Substitutions in a nanobody directed at a YgjP-like metallopeptidase domain

The target is a YgjP-like metallopeptidase domain-containing protein from Eubacteriales, or possibly one domain of it, with the sequence: MEGVHITRSRRKSIELSIDDNLQIAVKAPLWVTDRAIDHFIAQKADWISRQKAAKAAYLQAHPPLTEAEVEALRRRAKAELPPRVAYYSQILGVTPTGIKITSAKKRFGSCNGKNSICFSLYLMQYPQAAIDYVVVHELCHIRHHDHSPAFYRLVESVLPDYKERERLLRR

The starting nanobody, numbered sequentially along its chain, is: QVQLVESGGGLVQAEGSLRLSCLVSGDIFSALIMGWYRQAPGKQREFVARILGDDVPRYADSVRGRFTISKDNSKKTLYLQMGSLQPEDTAVYYCRLDWGRSYWGQGTQVTVSS

Predicted starting complex, target first:
Amino acid sequence: MEGVHITRSRRKSIELSIDDNLQIAVKAPLWVTDRAIDHFIAQKADWISRQKAAKAAYLQAHPPLTEAEVEALRRRAKAELPPRVAYYSQILGVTPTGIKITSAKKRFGSCNGKNSICFSLYLMQYPQAAIDYVVVHELCHIRHHDHSPAFYRLVESVLPDYKERERLLRR
Amino acid sequence: QVQLVESGGGLVQAEGSLRLSCLVSGDIFSALIMGWYRQAPGKQREFVARILGDDVPRYADSVRGRFTISKDNSKKTLYLQMGSLQPEDTAVYYCRLDWGRSYWGQGTQVTVSS
Repeated sequence: MEGVHITRSRRKSIELSIDDNLQIAVKAPLWVTDRAIDHFIAQKADWISRQKAAKAAYLQAHPPLTEAEVEALRRRAKAELPPRVAYYSQILGVTPTGIKITSAKKRFGSCNGKNSICFSLYLMQYPQAAIDYVVVHELCHIRHHDHSPAFYRLVESVLPDYKERERLLRR
Repeated sequence: QVQLVESGGGLVQAEGSLRLSCLVSGDIFSALIMGWYRQAPGKQREFVARILGDDVPRYADSVRGRFTISKDNSKKTLYLQMGSLQPEDTAVYYCRLDWGRSYWGQGTQVTVSS
């Protein structure tokens, strides 16, 4: 089955998608046979063709970062984020247990229960105002482990314009 | 306020050269990713080149080896040096910056005659 990647799990239905390599990704129930998956793919041939064409066009217009570009972002993150963390840590009176740079694409920052803070290297694509908001946001999690009004009052006490800064991240 | 102003377009014969400039006003020249896109008549806008920071360029396959992207931080200007131009390079060329959101210039016409 060329160009098809099958993952079986506890689910009720077959899911098709097209990945960034233009291959078919199938998520299927544990009981579904390869023959049934082949039949399902054949039934969806027009949809698959349209999705591959749309994905290819999207990738042409929005080429993903190369390995060299990702490493440049990582170097910038490692150089620039620790000083910003130190600056805001002093203002907030907190001390993170560590700083890590990741390649996460689903979120720009996180703070775990041991107050170790992670930042995505992709954050470095944003203006300093947005970067500083993520830094402050994650540092505030050392004192508030939720997104309550008290958490945002703390963020606002350091960055009164935090809503405008957050808006920069949505693009 | 942010403005991107392209210049340097024009009419050139095949195999000729042009240098496009994009002057950036406002405080956004610190944007990490800057680049060029183009749109030929009846086609969708397509990626041409981008530069990450000062020294990590990337090019579309169709222009690799012929075009060079660069910038001058002191002049707040992004450049595209276009060599070995072909008629299929005819398009409106747009400067783009990504800085939280995308900022676009108004474009400059490049026409390559055969």

All structures and binding outcomes described here are computed predictions, not experimental measurements.

The first candidate, Ile33Leu+Ser102Pro, is predicted to strengthen binding. In the binder's CDR1, Ile33 rests against target Gln125, whereas Leu33 only grazes Leu65, Glu69 and Gln125. Position 102, in CDR3, has no lasting target contact as either residue. Elsewhere, binder Ala31 gains a backbone hydrogen bond to target Arg76 and binder Arg50 settles against target Pro63, while binder Leu32 loses its packing with target Arg76 and Met124. Neither substitution can be credited alone, and both enter the working design.

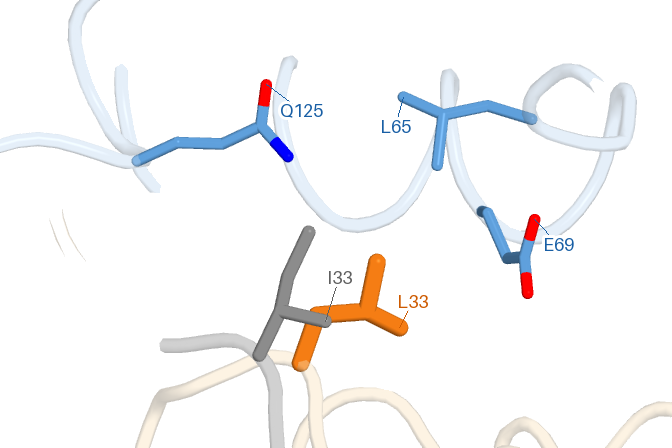
Ile33Leu beside target Leu65, Glu69 and Gln125, with the old side chain in gray, the new one in orange and target residues in blue. Here and below, any dashes link polar atoms that lie close in one sampled model; the text counts only contacts that most of the models share.

Leu33Phe brings a large predicted loss. Leucine sits at the edge of contact with target Leu65, Glu69 and Gln125, but phenylalanine yields no reliable model of the complex. Its rigid ring may be too bulky here, although there are no dependable contacts to confirm this.

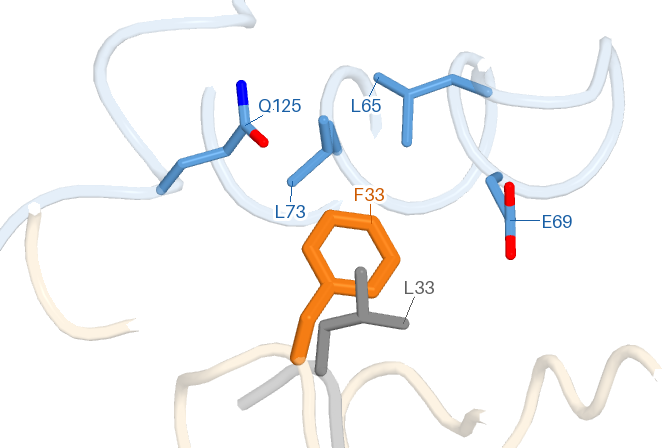
Leu33Phe with target Leu65, Glu69, Leu73 and Gln125.

Leu33Ile+Arg101Ile ranks worse than the working design. It restores the original residue at 33 and replaces a CDR3 arginine that only brushes target Arg171 with a branched hydrophobic side chain. The binder can no longer be placed with confidence, and the effects of the two substitutions cannot be separated.

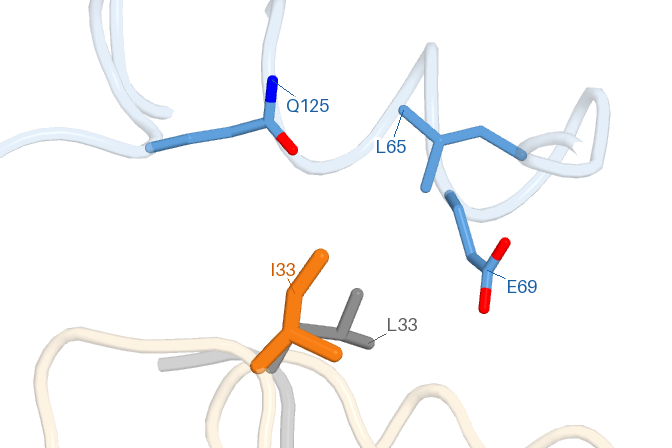
Leu33Ile with target Leu65, Glu69 and Gln125.

Gly100Glu is predicted to destabilize the complex severely. Gly100, in the binder's CDR3, forms a main-chain hydrogen bond with the backbone of target Gln125, while the glutamate candidate has no dependable binding geometry. Glycine's flexibility and lack of a side chain may be what lets the two backbones approach so closely.

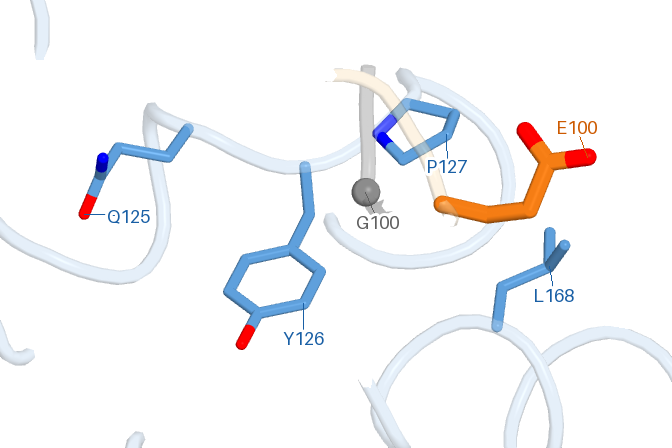
Gly100Glu with target Gln125, Tyr126, Pro127 and Leu168.

With Arg58His comes a large predicted gain. In CDR2, Arg58 lies against target Pro63 and Thr66 and hydrogen-bonds to the backbone of Pro64. His58 keeps only the Thr66 contact, and binder Leu52 also loses touch with target Ala72. These losses do not explain the gain, though a compact ring may be easier to accommodate beside this target loop than a second long cation near binder Arg50. His58 joins the working design.

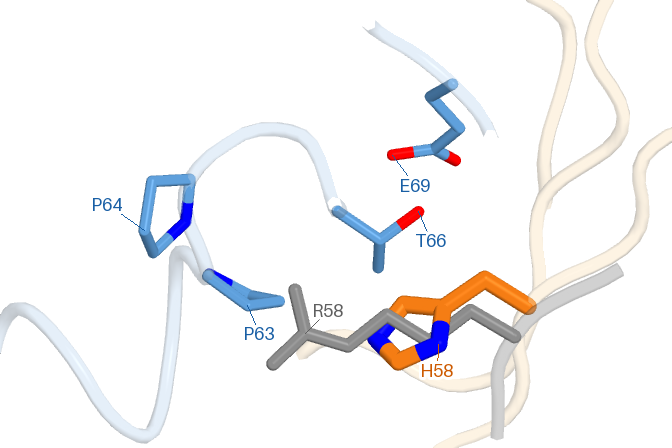
Arg58His with target Pro63, Pro64, Thr66 and Glu69.

Arg50Lys ranks far worse. The CDR2 arginine hydrogen-bonds to the backbone of target Pro63 and Pro64, lies along Leu65 and Glu69, and forms a salt bridge with Glu69. Lysine retains all of this except the Leu65 contact. Positive charge alone thus appears insufficient: the broad, flat guanidinium group probably fills the site and bridges its hydrogen-bond acceptors better than a lysine amine can.

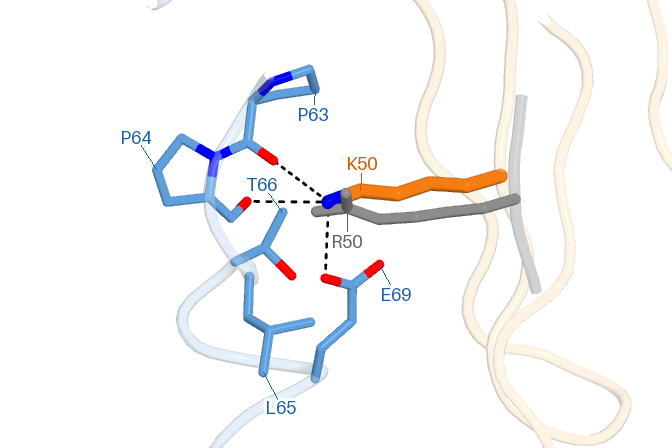
Arg50Lys with target Pro63, Pro64, Leu65, Thr66 and Glu69.

Gly100Asn leaves predicted binding essentially unchanged. The backbone bond to target Gln125 disappears, and Asn100 instead lies against target Leu168 and Arg170 and hydrogen-bonds to their main chain. Binder Trp99 gains packing and a backbone hydrogen bond with target Tyr126, and binder Leu32 recovers its contact with target Arg76. The new interactions seem only to compensate for the lost one, and the working design keeps glycine.

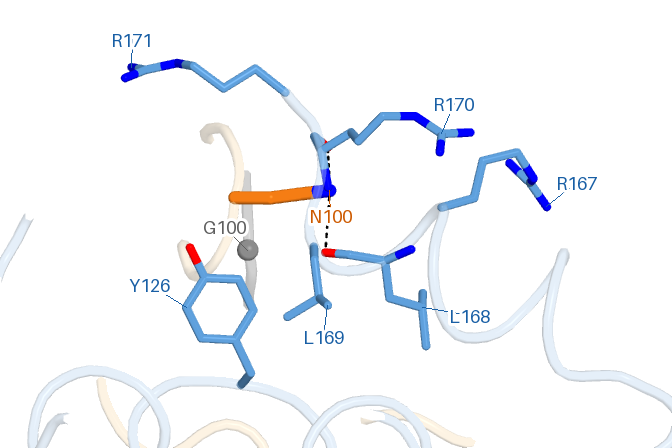
Gly100Asn, with the earlier binder laid onto the new pose, near target Tyr126, Leu168 and Arg170.

Gly100Ser is predicted to weaken binding. Serine also gives up the Gln125 bond, instead hydrogen-bonding to the backbone of target Arg170 and Arg171 and resting against Arg171. These residues end the target chain and may be too mobile to offer an equivalent anchor. Even a small side chain can evidently change how CDR3 is modelled to sit.

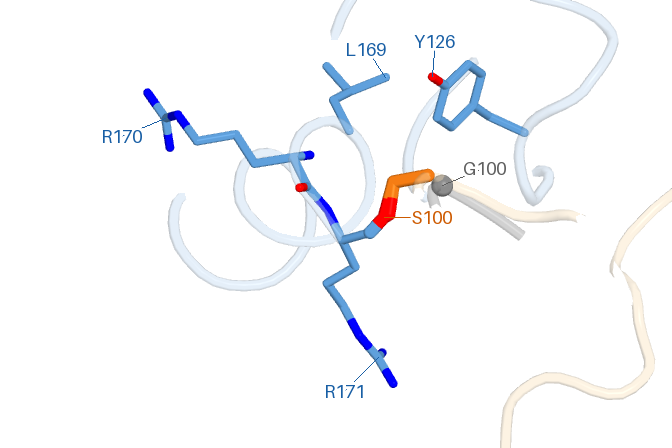
Gly100Ser, with the earlier binder laid onto the new pose, near target Tyr126, Arg170 and Arg171.

Leu52Asn+Asp98Ser produces a predicted loss. Leu52, in CDR2, lies against Glu69 and Leu73 of a target helix, whereas Asn52 only skims Glu69 and Ala72. Binder Val56 also loses its contacts with target Ala68 and Glu69, although a salt bridge appears between binder Asp54 and target Arg75. In CDR3, position 98 is in marginal contact with target Gln125 before and after. Poorer hydrophobic coverage of the helix is a plausible cause, but a contribution from Ser98 cannot be excluded.

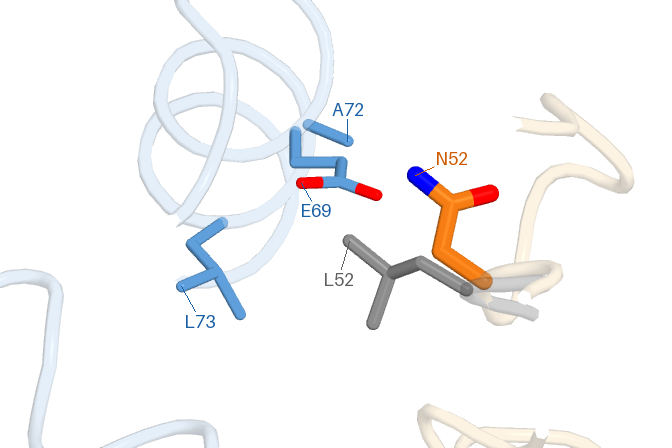
Leu52Asn with target Glu69, Ala72 and Leu73.

Gly100Glu, now in the background containing His58, ranks far worse. This time the complex can be modelled: Glu100 leans on target Leu168, the backbone bond to Gln125 is absent, and binder Arg96 gains a hydrogen bond to target His62. Exchanging a main-chain bond for a charged side chain beside a leucine is probably a poor trade.

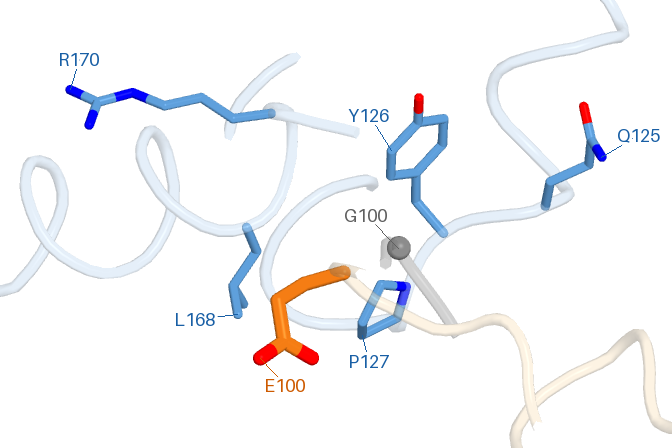
Gly100Glu with target Gln125, Tyr126, Pro127, Leu168 and Arg170.

Ile28Ala is predicted to stabilize the complex. Neither residue at this CDR1 position makes a persistent contact with the target. However, binder Leu32 regains its packing against target Arg76 and Met124, and binder Leu52 again reaches target Ala72. The effect is presumably indirect, with the smaller side chain letting CDR1 settle more favorably. Ala28 is carried forward into the working design.

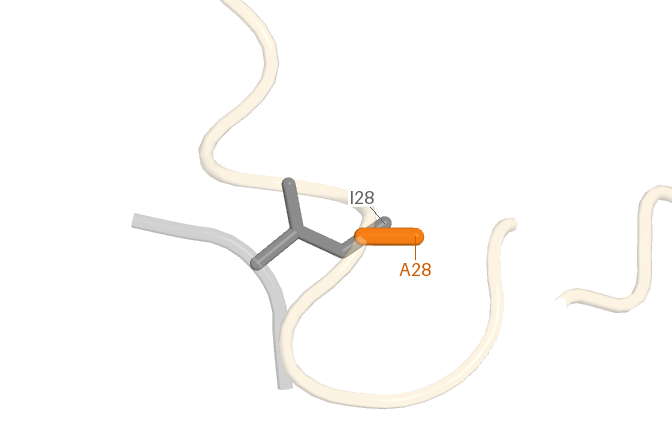
Ile28Ala, with no target residue close enough to be drawn.

Gly100Asp registers a predicted loss. Like glutamate, aspartate touches target Leu168 and forfeits the Gln125 backbone bond. Binder Tyr37 gains a hydrogen bond to the backbone of target Ala61, but binder Leu52 loses target Ala72. Every replacement of Gly100 that can be modelled thus breaks the same bond, and only asparagine, whose amide can donate hydrogen bonds as a carboxylate cannot, appears to make up for it.

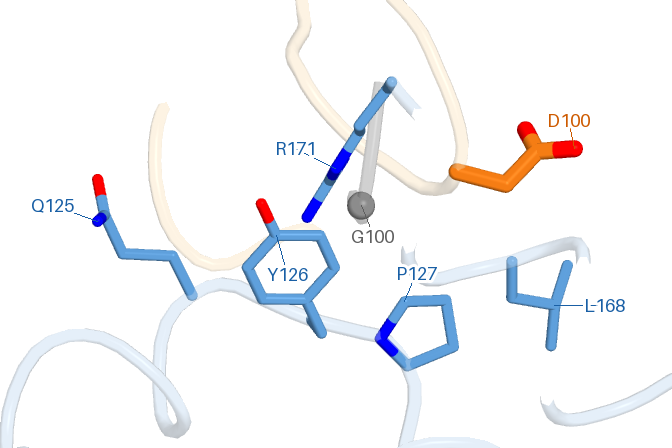
Gly100Asp with target Gln125, Tyr126, Pro127, Leu168 and Arg171.

Leu32Ile ranks about level with the working design. In CDR1, Leu32 contacts target Arg76 and Met124, while Ile32 keeps Arg76 and exchanges Met124 for Leu73 and Gln125. This patch seems to accept either shape of aliphatic side chain, and leucine is retained.

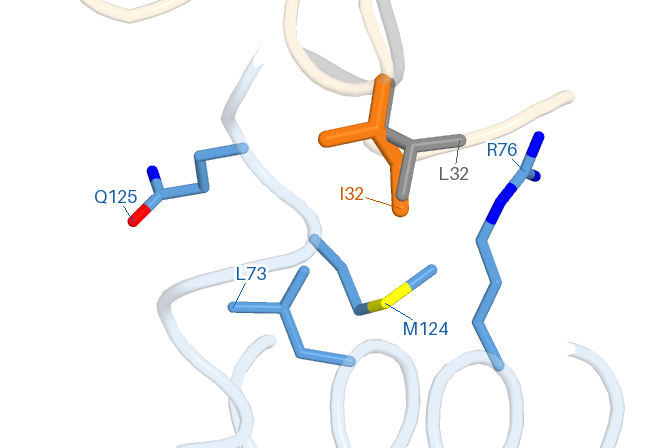
Leu32Ile with target Leu73, Arg76, Met124 and Gln125.

Leu52Arg is predicted to weaken binding sharply. Leucine covers target Glu69, Ala72 and Leu73, whereas the arginine candidate gives no trustworthy complex. Although Glu69 offers an opposite charge, it is already paired with binder Arg50, and the adjoining surface is nonpolar. Together with the Asn52 candidate, this suggests that the position needs a hydrophobic side chain.

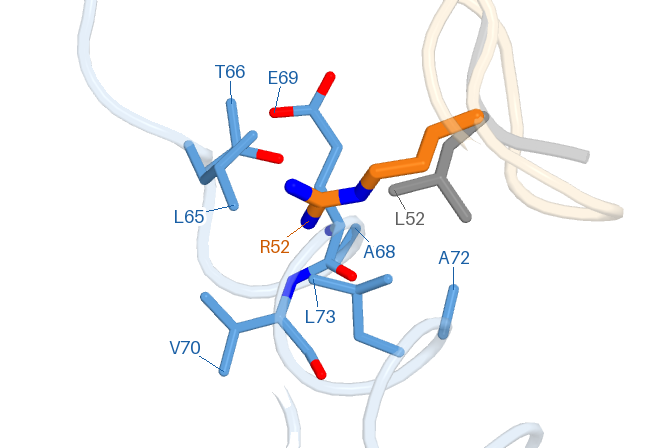
Leu52Arg, laid onto the earlier design's pose, near target Glu69, Ala72 and Leu73.

Trp99Met ranks worse. Both residues at this CDR3 position rest against target Pro127, but with methionine, binder Leu52 loses its contact with target Ala72. A broad aromatic ring probably supports the proline better than a flexible thioether, and may help steady the binder as a whole.

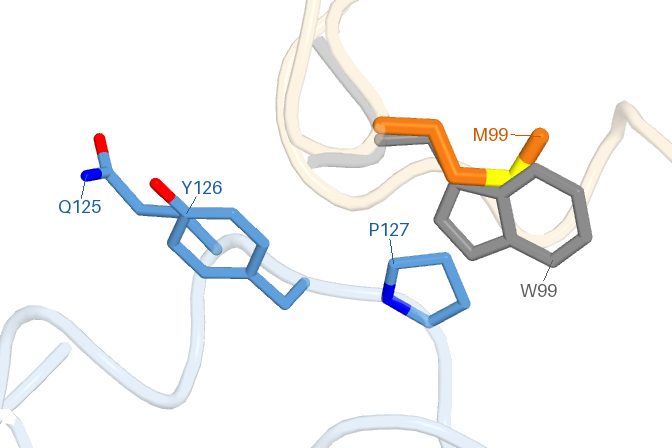
Trp99Met with target Gln125, Tyr126 and Pro127.

The best design overall carries Ile28Ala+Ile33Leu+Arg58His+Ser102Pro. It ranks far better than the starting nanobody, and its interface is predicted with confidence. Its sequence is: QVQLVESGGGLVQAEGSLRLSCLVSGDAFSALLMGWYRQAPGKQREFVARILGDDVPHYADSVRGRFTISKDNSKKTLYLQMGSLQPEDTAVYYCRLDWGRPYWGQGTQVTVSS

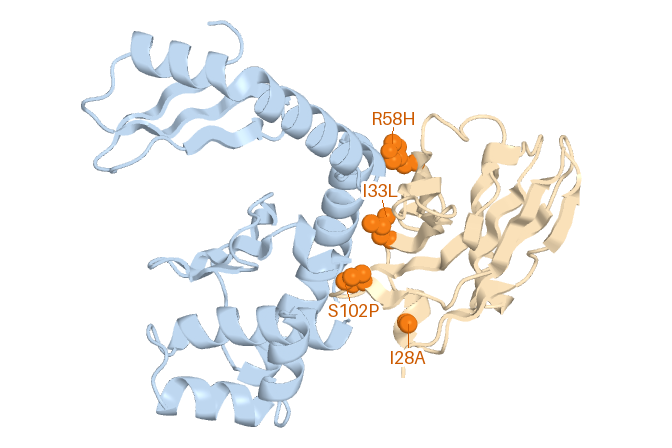
The whole final complex, with the target in pale blue, the binder in pale orange and the side chains that differ from the start as orange spheres.

The predictions favor a binder whose CDR2 grips the target loop from Pro63 to Thr66 and the helix that follows. Binder position 50 is best served by arginine, which bonds to the Pro63 and Pro64 backbone, covers Leu65 and pairs with Glu69. Hydrophobic Leu52 and Val56 cover the helix at Ala68, Glu69, Ala72 and Leu73, and histidine is preferred to arginine at 58, beside Thr66. Framework Phe47 adds a contact with Pro63, though it is never varied.

In CDR1, the predictions favor leucine or isoleucine at 32 against target Arg76, and alanine over isoleucine at 28, away from the interface. Leu33 and Pro102 are supported only as a pair. In CDR3, they favor tryptophan at 99 against target Pro127 and glycine at 100 for the backbone bond to Gln125, with asparagine a comparable alternative. The substitutions to avoid are phenylalanine at 33, lysine at 50, arginine and probably asparagine at 52, methionine at 99, and serine or an acidic residue at 100.